User: The target is a DinB-like domain-containing protein: MDSIAFITDCLAQVHLRLMATCDDLSSEQLVWRPAPTANNIGFILWHLVRNEDARVTNTGKLDADLWATGSWHEKFGQPATAPDPGDRMGLRGLAIPSLDVLVGYAEAVHQRTLGYLADLTPDSLDKLPDPARPEYDVSGSLRHLITHKNNHHGQIDYLRGLQDEFWDLPRGTGVVLA

The starting design is a 66-residue minibinder: MSAYENEEYDELLRKLKEAAKRGDDEDAAFYLEVIDIYFGLDAEELLAMVPDEDDLFKDFLRRNIR

Co-folded model of the target and the binder:
Amino acid sequence: MDSIAFITDCLAQVHLRLMATCDDLSSEQLVWRPAPTANNIGFILWHLVRNEDARVTNTGKLDADLWATGSWHEKFGQPATAPDPGDRMGLRGLAIPSLDVLVGYAEAVHQRTLGYLADLTPDSLDKLPDPARPEYDVSGSLRHLITHKNNHHGQIDYLRGLQDEFWDLPRGTGVVLA
Amino acid sequence: MSAYENEEYDELLRKLKEAAKRGDDEDAAFYLEVIDIYFGLDAEELLAMVPDEDDLFKDFLRRNIR
């Protein structure tokens, strides 16, 4: 298994777990907070997918995010661009759409990530998305993507466990390593 | 468009630097979170991409690497 196949397998495993953990969540579960300053599942899911969209766009030097080209901001009922600083709670106050919209965006971004990875070779990992910044390469960006998504999946899984009695990730949600 | 070719990113980065230089950690953390979500770059990556800049800005980024 080469490095690209390994990265692809990691991201496929996290995506399958994420989708399984989010399956059948109600609108109330998506916006529930265990404390006033805690994040809810809907925010965390949007955060991690939006980050993946932007990260792959940057790392791959793509023309635009799916957020824009797929008009996902409209489906979310959110502005296309970030709020002003005066709205600090505004990131947590941004609209949370239905589960179908959240999952639809997650699937679209995941498929685009797979398309990007399919065009890479192991040599691609040492390339610099910004040639003026030699310390920032494709391998570092993709490692951040894996760890970021996996961490946020764990946060969502735990938040679901606070709401669904005896929740655990369903058996058979993994993929076999190639 | 990549972050380093985007006017919104440039403005957010400028605001982050200004907040860090004035010691406004709450505002700086807000801009850092926005850049993380909307442009897919965290503190470690920004520190690598903006070398040899202001010490206060670099110190803020170092404190926020996770």

How does it sit on the target?

Expert: Its second helix lies against target Trp46, His47, Arg50 and Asn51 and the stretch from Thr81 to Arg92. Its third helix meets target Arg55, Tyr136 and His144, while its N-terminal loop reaches target Asn58 and Asp63. All structures and binding effects here are computed, with no experimental test behind them.

User: Let's take residues as the binder's unless marked as the target's, and call the best design so far the template. What does Ser2→Asp do?

Expert: Ser2, in the N-terminal loop, grazes target Asn58 and Leu62. The replacement is expected to hurt. Aspartate forms a salt bridge with target Lys61, so the contacts don't explain the loss.

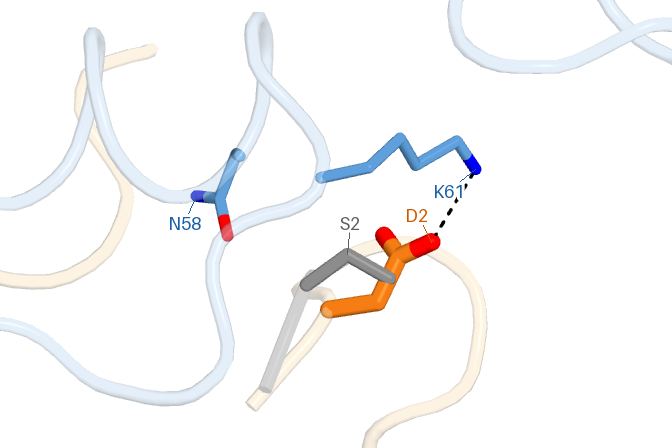
Ser2→Asp near target Asn58 and Lys61, with the old side chain gray, the new one orange and target residues blue. Here and below, any dashes link polar atoms that lie close in one sampled model; only those that persist from model to model count as bonds in the text.

User: And Ile37→Met?

Expert: Ile37, in helix 2, rests against target Trp46, His47 and Arg50. Predicted binding is about the same, so isoleucine stays. Methionine covers the same residues, suggesting that either hydrophobic side chain fits.

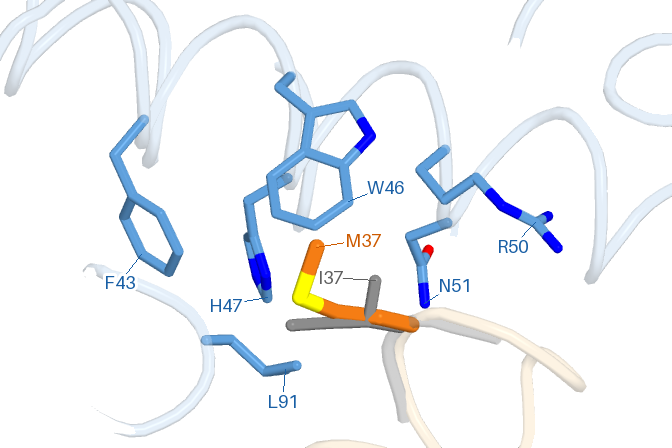
Ile37→Met beside target Trp46, His47 and Arg50.

User: What about Val50→Tyr?

Expert: Val50, in the loop after helix 3, only brushes target Arg133. This is a predicted gain, and the mutant becomes the template. Tyrosine lies against that arginine, probably because its ring offers more reach and surface.

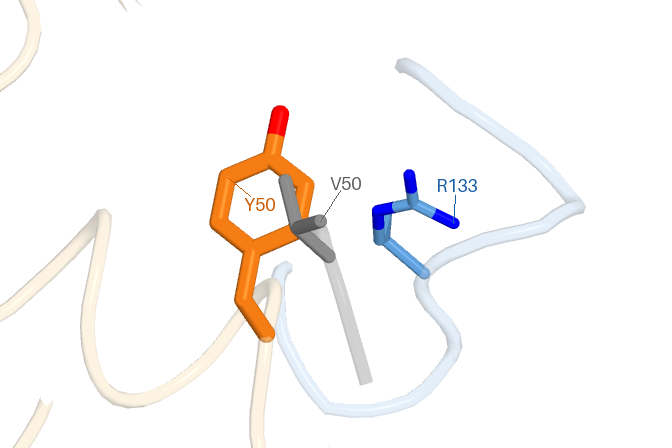
Val50→Tyr beside target Arg133.

User: How does Asp36→Glu fare?

Expert: From helix 2, Asp36 hydrogen-bonds to target His47, Asn51 and His148. Glutamate is predicted to destabilize the complex severely. Only the backbone bond to target Asn51 survives. The charge is unchanged, so the extra methylene likely pushes the carboxylate out of position.

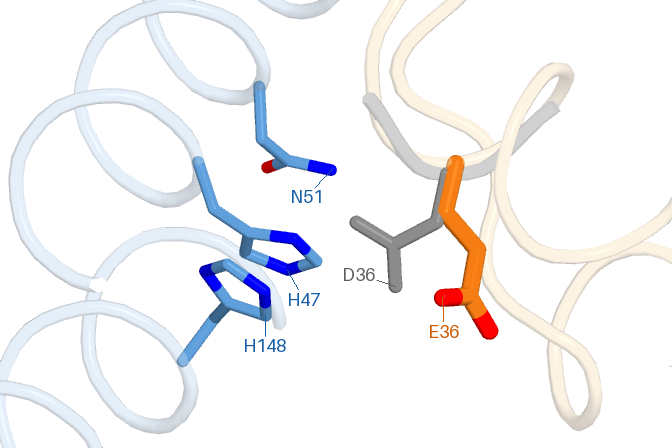
Asp36→Glu among target His47, Asn51 and His148.

User: And Glu45→Asp?

Expert: Glu45, in helix 3, forms a salt bridge with target Arg55, hydrogen-bonds to target Tyr136 and touches target His144. Aspartate is expected to help and is carried forward. It keeps those partners and adds a hydrogen bond to the histidine, although Asp42 loses its own. The shorter acid may fit this polar cluster better.

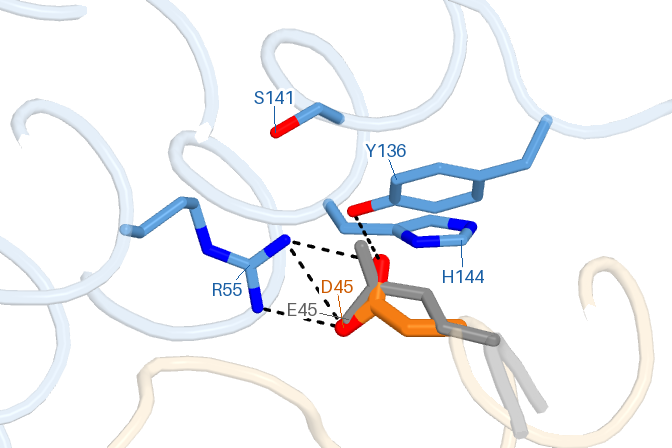
Glu45→Asp with target Arg55, Tyr136 and His144.

User: What happens with Tyr4→Phe?

Expert: In the current template, loop residue Tyr4 has no lasting contact with the target. The mutant is superior by the score and becomes the template. Phenylalanine settles against target Pro129 and Asp130, perhaps more easily without a hydroxyl to accommodate.

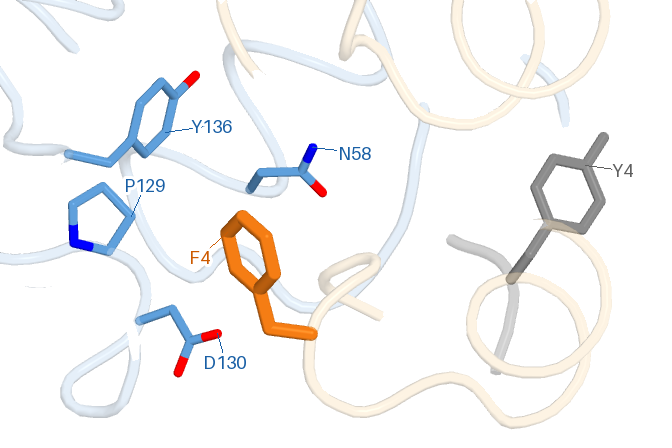
Tyr4→Phe near target Pro129 and Asp130, with the old binder overlaid on the new pose.

User: And Glu33→Gln?

Expert: Glu33, in helix 2, leans on target Leu91 and pairs with target Arg92. The result is a predicted loss. Glutamine keeps the leucine contact but gives up the salt bridge, suggesting that the charge matters.

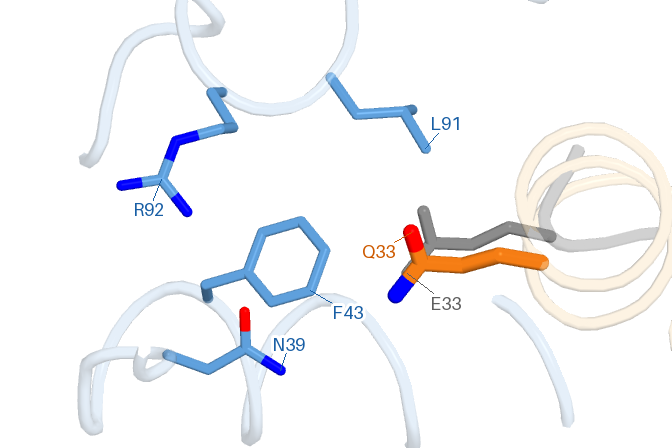
Glu33→Gln beside target Leu91 and Arg92.

User: What about Ala3→Asp + Asp42→His?

Expert: Ala3 makes a backbone hydrogen bond to target Asn58, and Asp42, between helices 2 and 3, hydrogen-bonds to target His144. The pair is expected to hurt badly. Asp3 has no stable contact, Met1 loses its backbone bond to target Asp63, and His42 lies against target His148 instead. A loosened N-terminus may contribute, but neither replacement is isolated.

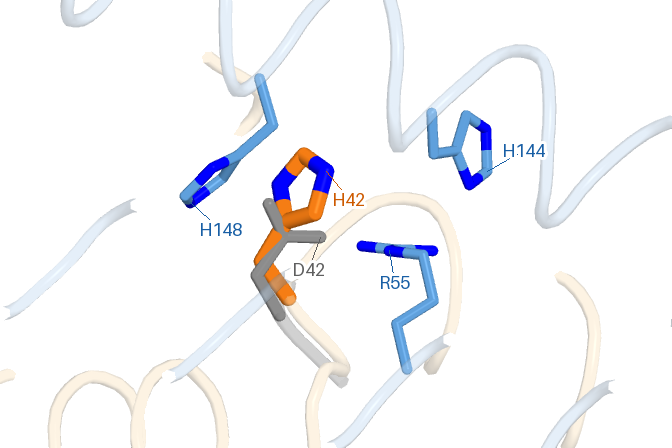
Asp42→His with target Arg55, His144 and His148.

User: How about Phe39→Tyr?

Expert: Phe39 ends helix 2 and bonds through its backbone to target Asn58. The prediction hardly moves, and the template stands. Tyrosine preserves that bond, and its hydroxyl appears to add nothing.

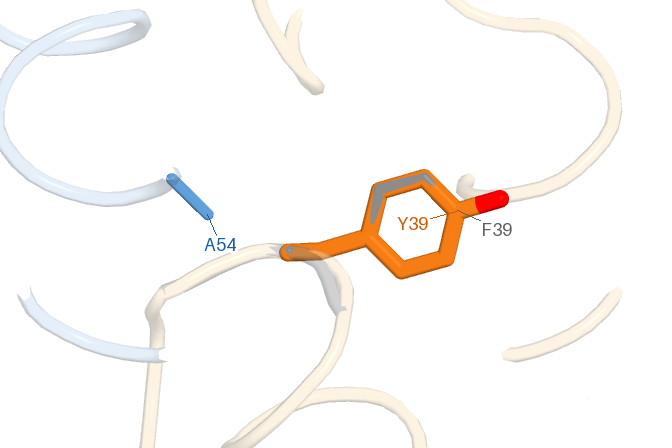
Phe39→Tyr near target Ala54.

User: And Phe4→Tyr + Val34→Ala?

Expert: Phe4 contacts target Pro129 and Asp130, while Val34, in helix 2, contacts target Ala82 and Leu91. This mutant is inferior by the score. Tyr4 shifts to target Asn58, and Ala34 scarcely reaches valine's partners. The earlier comparison at position 4 suggests that tyrosine contributes, while alanine's share is unknown.

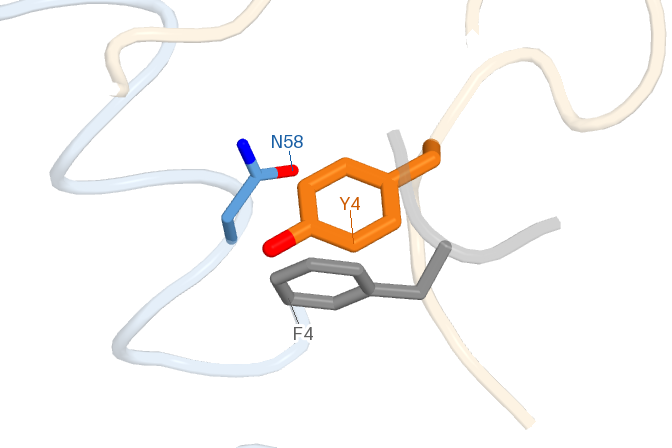
Phe4→Tyr near target Asn58, with the old binder overlaid on the new pose.

User: What does Phe4→Tyr + Asp36→Asn do?

Expert: Phe4 again starts against target Pro129 and Asp130, with Asp36 bonded to target His47, Asn51 and His148. The predicted loss is large. Tyr4 retains the ring's contacts this time, but the side chain of Asn36 bonds only to target His47. Disrupting that network is a plausible cause, though tyrosine may add to the cost.

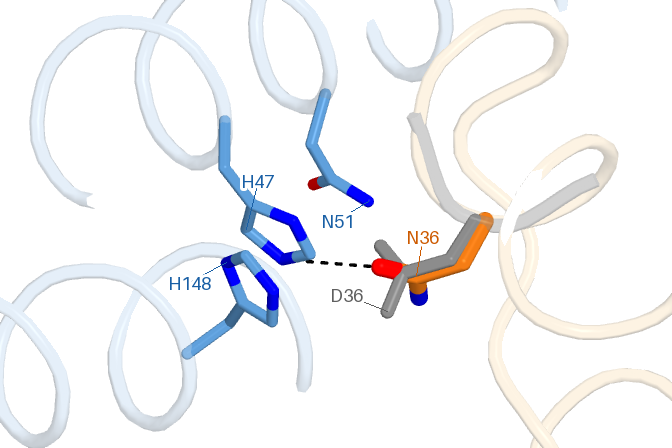
Asp36→Asn among target His47, Asn51 and His148.

User: And Ala3→Ser?

Expert: Ala3 meets target Asn58 through a backbone hydrogen bond. Serine is predicted to destabilize the complex. The bond persists, and contacts elsewhere are both gained and lost, leaving no clear explanation.

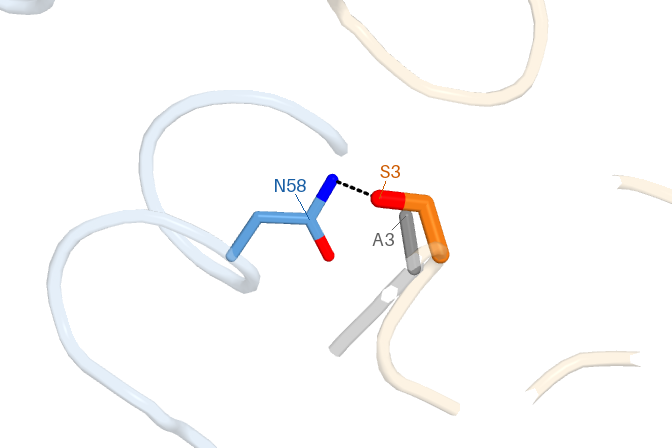
Ala3→Ser beside target Asn58.

User: What about Leu12→Tyr + Ala48→Ile?

Expert: Leu12, in helix 1, has no consistent target contact, and Ala48, in helix 3, skims target Glu135 and Tyr136. Together the replacements are predicted to stabilize the complex, and both enter the template. Tyr12 hydrogen-bonds to the backbone of target Pro83 and rests on target Pro85, which Glu11 and Lys15 now also touch as Phe30 and Tyr31 let go. Ile48 presses against target Glu135 and Tyr136. Both larger side chains plausibly fill gaps, but the credit cannot be divided.

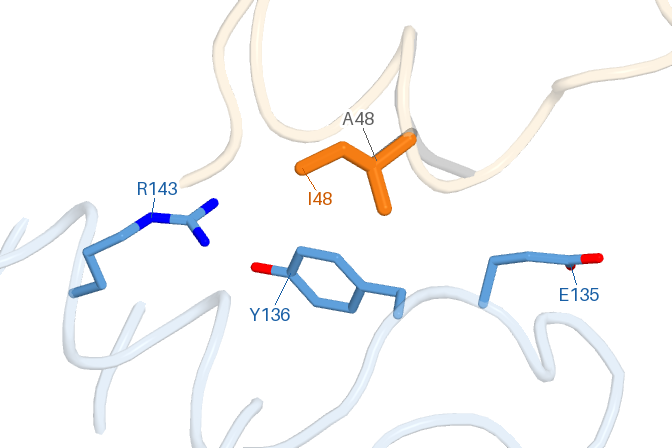
Ala48→Ile with target Glu135, Tyr136 and Arg143.

User: And Glu8→Leu?

Expert: Glu8, in helix 1, lightly touches target Thr81. The mutant is level by the score and is not kept. Leucine gains contact with target Ala82 and Pro85, so added contact alone need not bring a benefit.

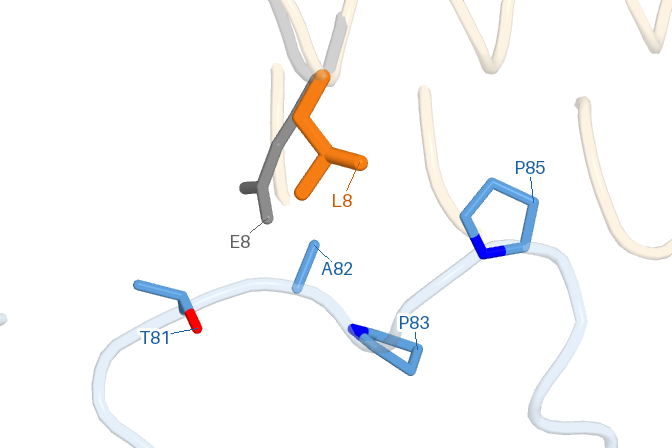
Glu8→Leu near target Thr81, Ala82 and Pro85.

User: How does Gly40→Tyr fare?

Expert: Gly40, just after helix 2, makes glancing contact with target Asn51, Ala54, Arg55 and Asn58. Tyrosine is expected to hurt greatly. It engages those residues, but Phe4 and Phe39 lose their hold on target Asn58. The ring may crowd its neighbors, or the turn may need glycine's flexibility.

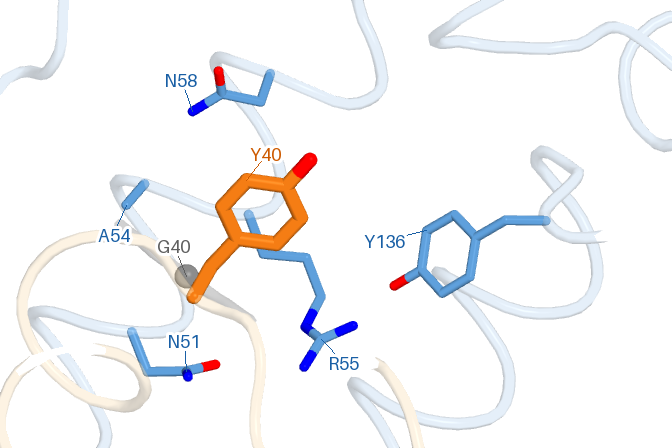
Gly40→Tyr among target Asn51, Ala54, Arg55 and Asn58.

User: What about Asp42→Gly?

Expert: Asp42 touches and hydrogen-bonds to target His144. No real change is predicted, so aspartate stays. Glycine merely grazes target Arg55, but Asp45 picks up the histidine contacts, which may compensate.

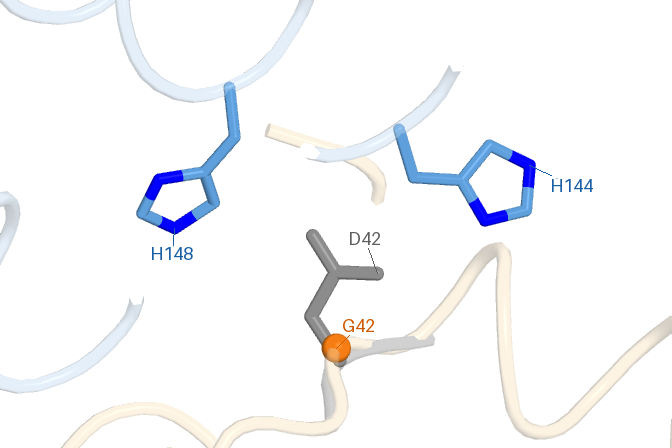
Asp42→Gly near target His144 and His148.

User: And Glu44→Tyr?

Expert: Glu44, in helix 3, makes a salt bridge with target Arg143 and a hydrogen bond to target His144. The replacement is expected to be neutral, leaving the template as it is. Tyrosine loses both bonds but still lies against the histidine, so they seem dispensable.

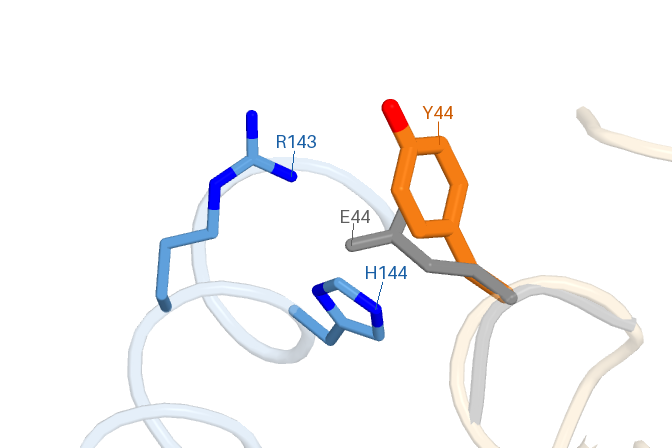
Glu44→Tyr beside target Arg143 and His144.

User: What does Glu11→Lys + Met49→Leu do?

Expert: Glu11, in helix 1, touches target Pro85, and Met49, in helix 3, sits against target Arg133 and Tyr136. Predicted binding is essentially unchanged, and neither is adopted. Lys11 loses the proline contact, while Leu49 keeps methionine's partners. Phe30 and Tyr31 return to that proline, possibly making up the difference.

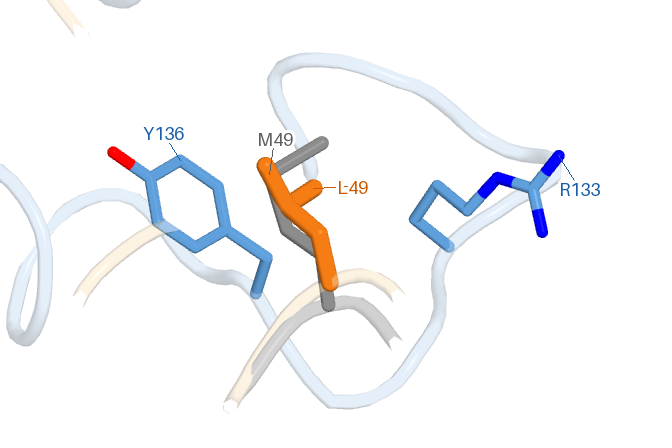
Met49→Leu beside target Arg133 and Tyr136.

User: Which design is best overall?

Expert: The one carrying Tyr4→Phe + Leu12→Tyr + Glu45→Asp + Ala48→Ile + Val50→Tyr. It is far superior to the start by the score, and its interface is modeled with confidence.

Its sequence is: MSAFENEEYDEYLRKLKEAAKRGDDEDAAFYLEVIDIYFGLDAEDLLIMYPDEDDLFKDFLRRNIR

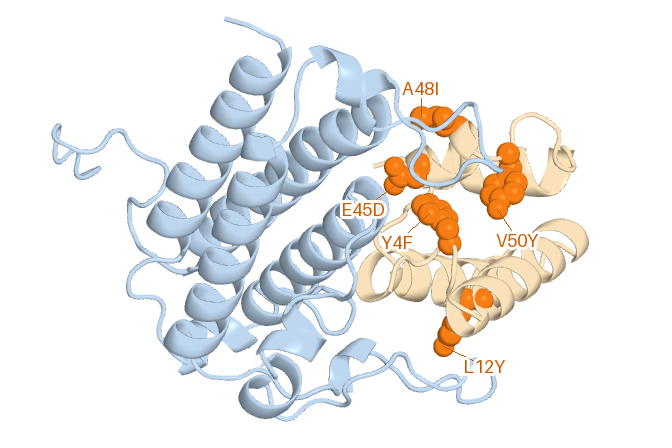
The final complex, with the target pale blue, the binder pale orange and side chains that differ from the start as orange spheres.

User: So what does this target want from a binder?

Expert: The predictions favor precisely placed acids: aspartate at 36 for target His47, Asn51 and His148, aspartate at 45 for target Arg55 and Tyr136, and glutamate at 33 for target Arg92. Position 37 takes isoleucine or methionine against target Trp46 and Arg50, which the unvaried Tyr38 also covers.

Around that center, they favor phenylalanine at 4 against target Pro129, tyrosine at 50 against target Arg133, and the combination of Tyr12 and Ile48, reaching target Pro85 and Tyr136 respectively. Positions 8, 39, 42 and 44 each tolerate the single replacement tried.

They argue against lengthening Asp36, neutralizing Glu33 or probably Asp36, putting a bulky ring at Gly40, and placing aspartate at 2 or a polar side chain at 3.